Edits to a nanobody directed against Kurthia MutT

The target was the DNA mismatch repair protein MutT from Kurthia, possibly a single domain of it: MHKRSAIILIEQGCVALIKRVKNGRRYYTFPGGKVEEDETVEAAAKREAFEELGLVVAIGNCLITVPYDGTQYYYYATRQSGIFGQGTGEEFVDMRAEDTYEAVWMPLQALRQHDIIPIEVVEKVLEQEGLYET

The starting binder was a 121-residue nanobody (VHH): QVQLVESGGGLVQAGGSLRLSCAASGFNFRDLIIAWYRQAPGKEREWVAAIVTRSGTTRYADSVKGRFTISRDNAKNTVYLQMNSLKPEDTAVYYCNVYPLKSPDPTAQYWGQGTQVTVSA

A model of the two together, with the target as the first chain:
């Protein structure tokens, strides 16, 4: 049974996302990844925030869990230290040369205009931020 | 019971190399973010490099990218900073910083006492 942990980090009306280009498709995900064996979901969220954004974060409330290829946990987070993207200023070329990953800030008002996975989390974020009717 | 001990600092000529060590005892070494910071006289402390001990993922400040390499040895509970092509502007006290990922205090972090690196022209 797979577990994934991700964060929702909002600053100045923008949310932190990972822009992905894979097989010619451009889409966005919330920063996060697989929960390793003997790792708590909260520790995984902190680890992934550092690996993908360069930030040390404190983990707040779990906003939603999503049954998407196992159980995915989405936590609100707040920056404790670090500069967004520090040491990650280049796109990462993963195992495949054409695939790229980049940390970005996206205005909350723009979330529905982009292909962000999973859509359930986008809608829940907009509800919590009072923007679900925009 | 937690301890951080830095070592490996010293005096070196520009262009030379040094290897710093940070021994982290009393932690669950698998679940840490370990970083090096430095502070030159009269300047604010600045981040240099970091490693996630579980995955080995590394990050570097732009000023050291390509010259410094951070690595870990999980069996020895130790993180290393290999510093090559040293410049006089690298002169500073270097501090090891540990951020435990499994802590009830989400802001918990620990600092070593520092080790002096001096790079002469």
């Amino acid at each position: 049974m797979h577990k994934r942990s991700a964060i929702i980090l909002i600053e100045q009306g923008c949310v932190a996302l990972i822009k992905r280009v894979k097989n010619g498709r451009r889409y966005y995900t919330f920063p996060g990844g697989k929960v390793e064996e003997d790792e708590t979901v909260e520790a995984a969220a902190k680890r992934e925030a550092f690996e993908e954004l360069g930030l040390v974060v404190a983990i707040g409330n779990c906003l939603i869990t999503v049954p998407y290829d196992g159980t995915q946990y989405y936590y609100y987070a707040t920056r404790q230290s670090g500069i967004f993207g520090q040491g990650t200023g280049e796109e990462f070329v993963d195992m495949r040369a054409e695939d790229t990953y980049e940390a970005v800030w996206m205005p909350l008002q723009a979330l529905r205009q982009h292909d962000i996975i999973p859509i359930e989390v986008v809608e829940k974020v907009l509800e919590q931020e009072g923007l679900y009717e925009t | 019971q937690v301890q951080l001990v830095e070592s490996g600092g010293g005096l070196v000529q520009a262009g030379g190399s040094l290897r710093l060590s940070c021994a982290a005892s009393g932690f669950n070494f698998r679940d840490l973010i370990i970083a090096w910071y430095r502070q030159a006289p009269g300047k604010e402390r600045e981040w240099v490099a970091a490693i996630v001990t579980r995955s080995g993922t590394t990050r570097y400040a732009d000023s050291v990218k390509g010259r410094f390499t951070i690595s870990r040895d999980n069996a020895k509970n130790t993180v290393y900073l290999q510093m090559n092509s040293l410049k006089p502007e690298d002169t500073a006290v270097y501090y090891c910083n540990v951020y435990p990922l499994k802590s009830p205090d989400p802001t918990a972090q620990y600092w070593g006492q520092g080790t002096q690196v001096t790079v002469s022209a």

The site considered here included a target helix bearing Ala43, Lys46, Arg47, Phe50 and Glu51, and an acidic loop running from Glu36 to Thr40. It also took in the strand from Val56 to Ile59 and the stretch from Gln80 to Gly87. All structures and binding effects were computed, not measured.

Residues were numbered sequentially along each chain, without an antibody numbering scheme. Every edit was made to the binder, in its complementarity-determining regions (CDRs), and each variant was compared with the best design so far, called the template. The first template was the starting nanobody, which could not be placed on the target with confidence.

In trial 1, the form carrying p.Ile33Leu in CDR1 and p.Arg54Phe in CDR2 was predicted to perform worse against the target than the template. The edits reshaped an aliphatic side chain and exchanged a positive charge for an aromatic ring. Neither design had a reliable placement, so contacts could not explain the decline.

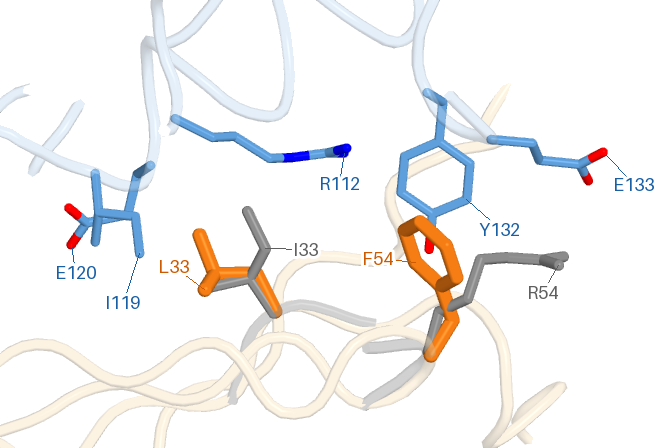
The p.Ile33Leu and p.Arg54Phe edits with target Arg112, Ile119, Glu120 and Tyr132, showing old side chains in gray, new ones in orange and target residues in blue. Here and below, any dashes link polar atoms that lie close in one sampled model; the description keeps to bonds found in a majority of the models.

In trial 2, modelled binding with p.Asp31Asn in CDR1 and p.Ser103Gly in CDR3 worsened. The first edit removed a negative charge with little change in shape, and the second allowed the backbone more freedom. The binding geometry stayed uncertain, and both were discarded.

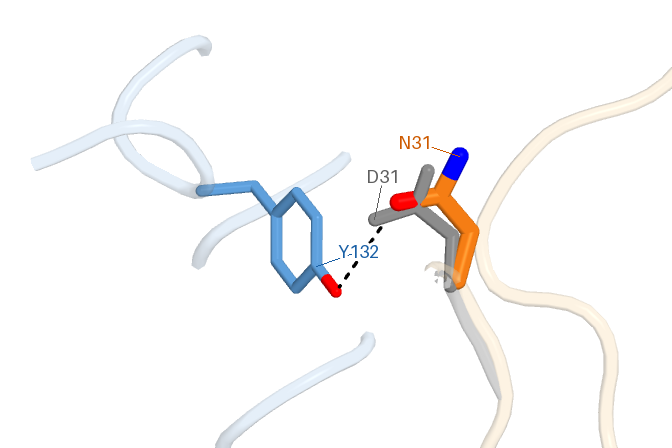
The p.Asp31Asn edit with target Tyr132.

Trial 3 combined p.Ile33Leu with p.Pro106Val in CDR3. The predicted outcome was a decline. Proline restricts backbone rotation, so valine may have loosened the loop, but no dependable model of the complex was available to support this.

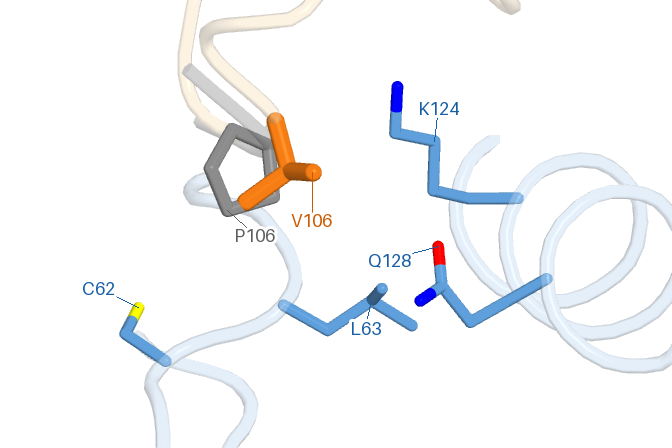
The p.Pro106Val edit with target Cys62, Leu63, Lys124 and Gln128.

In trial 4, the p.Val52Arg and p.Arg59Ser variant was expected to bind less tightly than the template. Together these edits moved a positive charge within CDR2, at the expense of a small hydrophobic residue. No target partners could be assigned to either position.

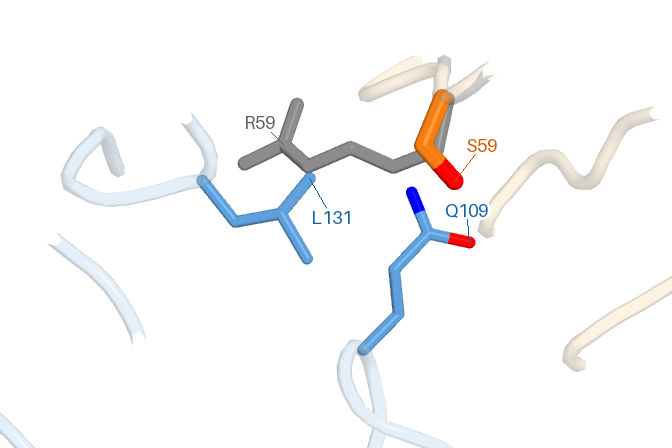
The p.Arg59Ser edit with target Gln109 and Leu131.

In trial 5, the p.Tyr99Gly and p.Pro106Asp form performed worse than the template in the prediction. CDR3 lost an aromatic ring and a rigid proline while gaining a negative charge. Greater flexibility was a possible cost, although the unresolved placement left this untested.

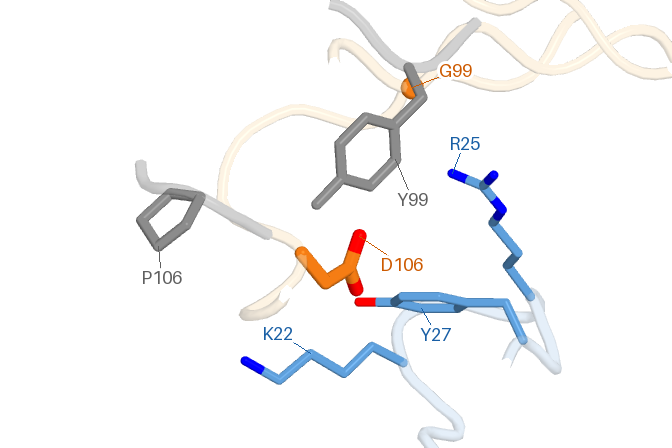
The p.Tyr99Gly and p.Pro106Asp edits with target Lys22, Arg25 and Tyr27.

In trial 6, computed binding with p.Ile33Lys and p.Val52Asn weakened. Branched hydrophobic residues in CDR1 and CDR2 became charged and polar, respectively. Such groups are costly to bury without partners, but the model was too uncertain to show whether they were buried.

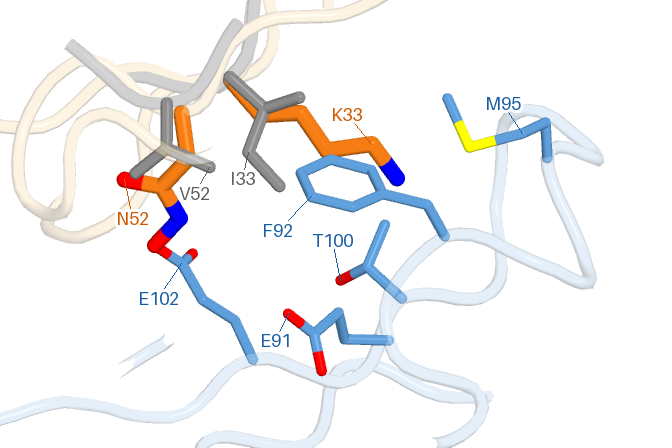
The p.Ile33Lys and p.Val52Asn edits with target Glu91, Phe92, Met95 and Glu102.

Trial 7 introduced p.Leu101Ile and p.Pro106Leu into CDR3. The predicted outcome was essentially no change. Both positions remained nonpolar, and the loss of proline brought no evident penalty in this pairing. The nanobody still lacked a defined orientation, and the template was retained.

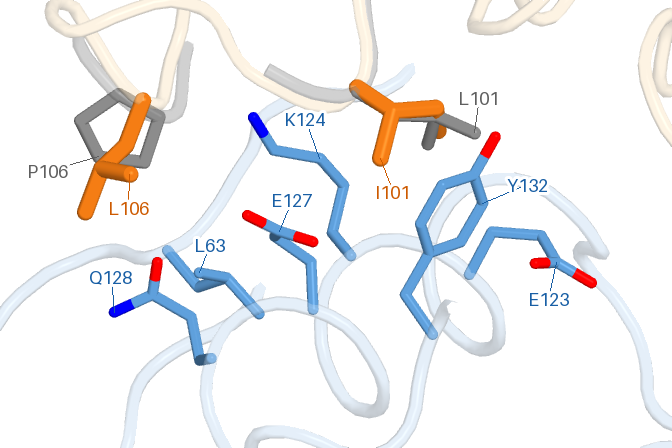
The p.Leu101Ile and p.Pro106Leu edits with target Leu63, Lys124, Glu127 and Tyr132.

In trial 8, the p.Ile33Met and p.Arg54Asn variant was expected to hold the target less tightly than the template. Methionine offered a more flexible hydrophobic chain in CDR1, and asparagine a short neutral amide in CDR2. There were no trustworthy contacts from which to infer a cause.

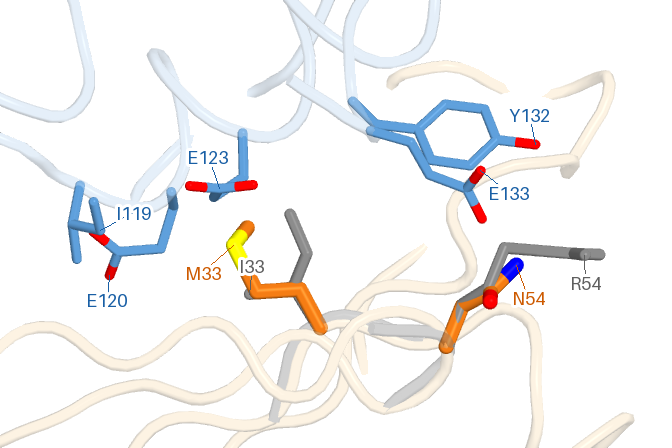
The p.Ile33Met and p.Arg54Asn edits with target Ile119, Glu120, Glu123 and Tyr132.

In trial 9, the p.Arg54Ile and p.Leu101Arg form was predicted to fall behind the template. The pair shifted a positive charge from CDR2 to CDR3 and a hydrophobic side chain the other way. This preserved net charge but produced no credible complex.

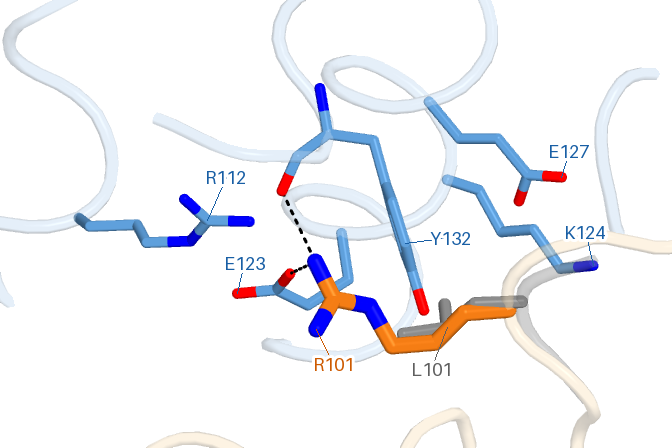
The p.Leu101Arg edit with target Arg112, Glu123, Lys124 and Glu127.

In trial 10, predicted binding with p.Arg59Gln and p.Thr107Pro worsened. CDR2 lost a positive charge, while CDR3 lost a hydroxyl and a backbone hydrogen-bond donor. Whether any of these groups had engaged the target could not be determined.

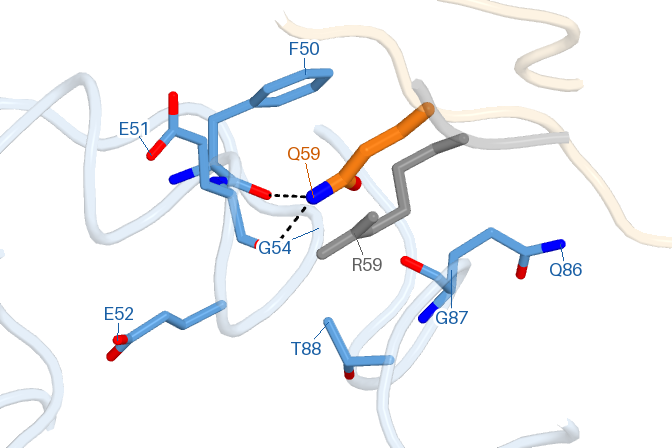
The p.Arg59Gln edit with target Phe50, Glu51, Gly54 and Gln86.

Trial 11 paired p.Thr57Ile in CDR2 with p.Thr107Ser in CDR3. The computed result was a decline. One threonine traded its hydroxyl for hydrophobic bulk, and the other gave up its methyl group. The placement again remained too doubtful to interpret.

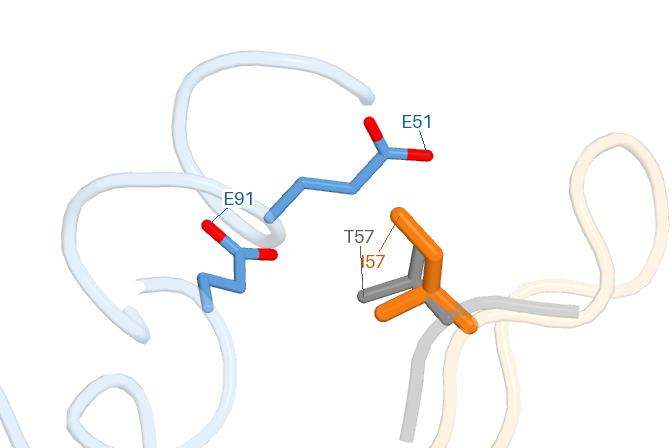
The p.Thr57Ile edit with target Glu51 and Glu91.

In trial 12, the p.Ile33Glu and p.Val52Asp variant was expected to bind more weakly than the template. Carboxylates replaced hydrophobic side chains in CDR1 and CDR2. They may have been poorly suited to an already acidic target, although no reliable contacts backed that inference.

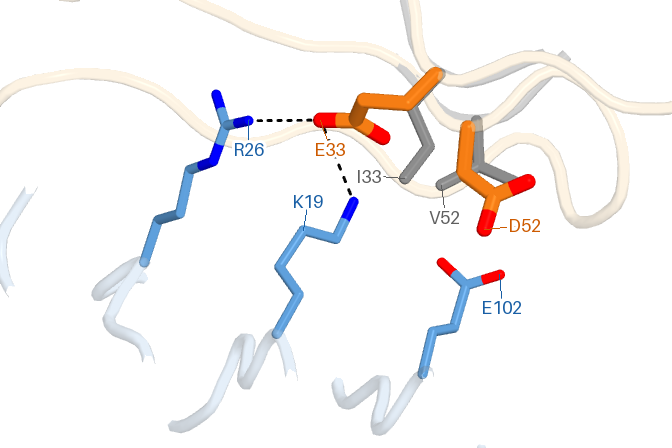
The p.Ile33Glu and p.Val52Asp edits with target Lys19, Arg26 and Glu102.

In trial 13, the p.Arg54Tyr and p.Leu101Trp form was computed to perform worse than the template. Large aromatic rings in CDR2 and CDR3 added potential packing surface without settling the nanobody on the target. The starting sequence remained the template.

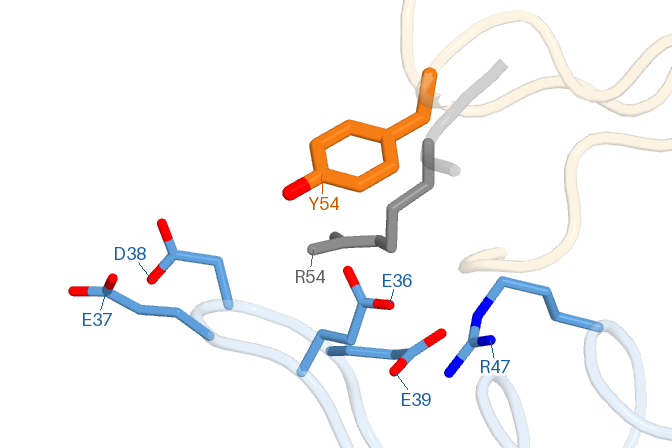
The p.Arg54Tyr edit with target Glu36, Asp38, Glu39 and Arg47.

In trial 14, predicted binding with p.Val52Leu in CDR2 and p.Tyr99Val in CDR3 improved greatly. Whereas the template had no defined placement, this variant adopted a confident one. Binder Leu52 lay against Arg47, Phe50 and Glu51 of the target helix, and binder Val99 rested on target Val56 in the strand. Leucine reaches one carbon farther than valine, which may have let it cover the Phe50 ring and the aliphatic stems of the charged residues nearby. That reading fitted the poorer results with arginine, asparagine and aspartate at position 52, though each had come with a second edit. This trial did not separate the contributions of Leu52 and Val99, and both passed into the new template.

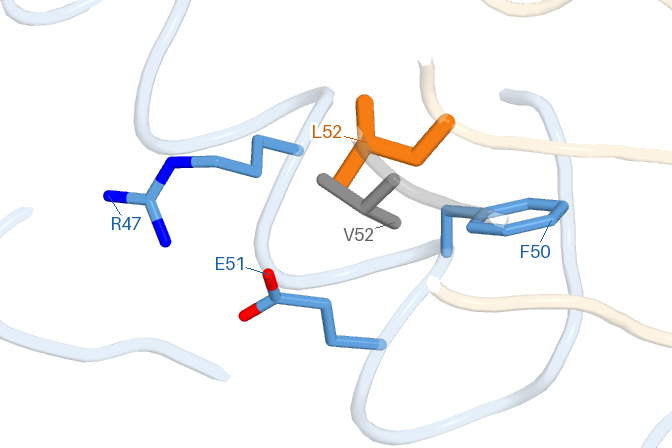
The p.Val52Leu edit with target Arg47, Phe50 and Glu51.

Trial 15 made the CDR3 edits p.Lys102Gln and p.Thr107Asn. The predicted outcome was an improvement. Binder Lys102 had hydrogen-bonded to the backbone of target Asp38 and leaned on Thr40. Gln102 bonded to the backbone of both residues and also lay against target Glu39 and Ala43. An amide can both donate and accept hydrogen bonds, which may have suited the exposed backbone of this loop better than a lysine charge. At position 107, a bond from the binder backbone to target Gln80 gave way to asparagine contacts with target Ala58 and Ile59, including a hydrogen bond to the Ile59 backbone.

The interface also shifted elsewhere. Binder Trp47 met target Ser81, and binder Arg59 bonded to the backbone of target Phe50. Meanwhile, binder Pro100 lost its backbone bond to target Lys46, and binder Leu101 left target Arg47. The gain could not be assigned to either edit alone, and both were carried forward.

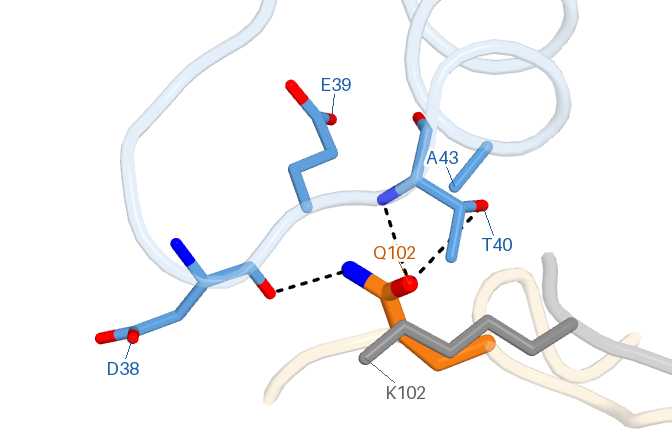
The p.Lys102Gln edit with target Asp38, Glu39, Thr40 and Ala43.

In trial 16, the p.Ile33Val and p.Ser55Gly variant was expected to bind less tightly than the template. Binder Val33 in CDR1 touched target Phe50 and Val56, as Ile33 had. In CDR2, Ser55 had only grazed target Glu51, and Gly55 made no persistent contact. Binder Leu101 regained target Arg47. These small differences did not clearly explain the decline. The shorter valine may have filled the hydrophobic patch less completely, or glycine may have loosened CDR2. Neither edit was kept.

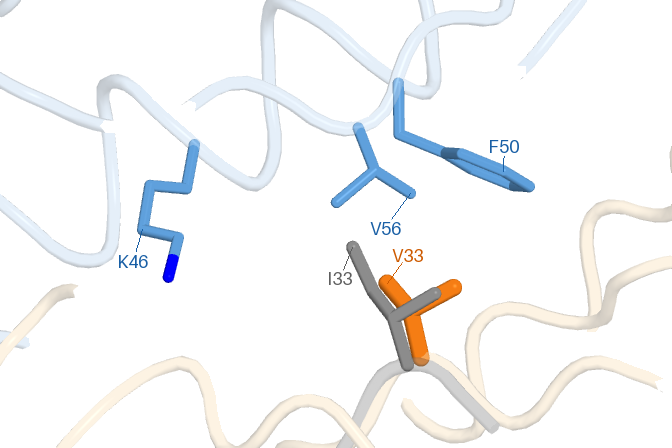
The p.Ile33Val edit with target Lys46, Phe50 and Val56.

In trial 17, the form with p.Val99Tyr and p.Asp105Ser, both in CDR3, was predicted to outperform the template. In that template, binder Val99 made only marginal contact with target Lys46 and Val56. The restored tyrosine lay against Lys46, Val56 and Val57 and formed hydrogen bonds to Lys46 and the Val57 backbone. A long ring tipped with a hydroxyl appeared well suited to spanning the helix and strand. Position 105 had no lasting target contact as either residue. Binder Asn107 gained a hydrogen bond to target Lys46 as the backbone of binder Pro106 lost one, and binder Leu101 again met target Arg47.

The contacts pointed to Tyr99, but an indirect benefit from removing the Asp105 charge could not be excluded. The result also suggested that the gain in trial 14 owed more to Leu52 than to Val99. This variant became the template.

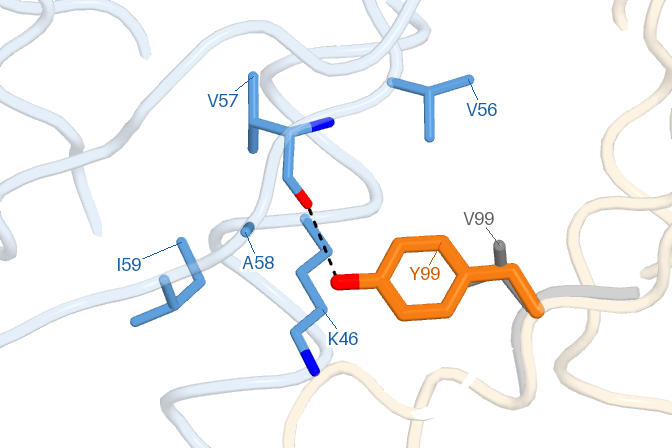
The p.Val99Tyr edit with target Lys46, Val56, Val57 and Ile59.

In trial 18, modelled binding with p.Tyr99Arg and p.Asn107Ser worsened sharply. In the template, both CDR3 residues hydrogen-bonded to target Lys46 and to the strand backbone, Tyr99 at Val57 and Asn107 at Ile59. The variant could no longer be positioned with confidence. Arginine may have been repelled by Lys46, and serine may have been too short to replace the amide. Because valine at 99 and threonine at 107 had supported a defined complex, the new positive charge was a plausible cause, though it was not isolated. Both edits were rejected.

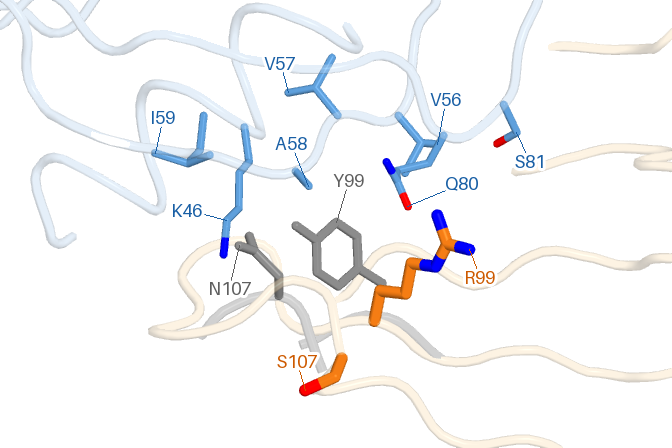
The p.Tyr99Arg and p.Asn107Ser edits with target Lys46, Val56, Val57, Ala58 and Ile59.

The best design overall came from trial 17. It differed from the start by p.Val52Leu, p.Lys102Gln, p.Asp105Ser and p.Thr107Asn, had a confidently modelled interface and was predicted to bind far better. Its sequence was: QVQLVESGGGLVQAGGSLRLSCAASGFNFRDLIIAWYRQAPGKEREWVAAILTRSGTTRYADSVKGRFTISRDNAKNTVYLQMNSLKPEDTAVYYCNVYPLQSPSPNAQYWGQGTQVTVSA

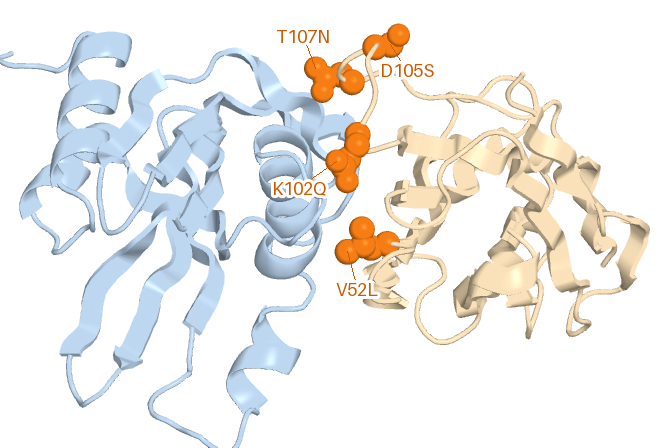
The final complex, with the target in pale blue, the binder in pale orange and side chains that differ from the start as orange spheres.

The predictions favored a nonpolar core around target Phe50 and Val56, with leucine at binder position 52 and isoleucine at 33, supported by binder Ala50 and Thr57. In CDR3, they favored a hydroxyl-bearing ring at 99 and an amide at 107 to engage target Lys46 and the strand backbone. They also favored leucine at 101 against the helix and an amide at 102 for the backbone of the acidic loop.

Around this core, binder Arg30 and Arg54 formed salt bridges with target Asp38 and Glu36, respectively, and binder Arg59 bonded to the backbone of target Phe50 and Glu51. The unedited framework also contributed, with Tyr37 bonding to target Ser81, Trp47 covering Ser81 to Ile83, and the Tyr60 backbone bonding to Gln86. Like charges remained close between binder Asp31 and target Glu39, and between binder Arg54 and target Arg47. Replacing those binder residues had not helped, but was tried only before a defined complex emerged.

With the caution that every edit was tested in a pair, the predictions argued against charged or polar residues at binder positions 33 and 52, shortening Ile33, removing Arg54 or Arg59, and placing a positive charge at 99 beside target Lys46. They favored close hydrophobic packing on the helix and strand, bordered by neutral side chains able to hydrogen-bond to the target backbone.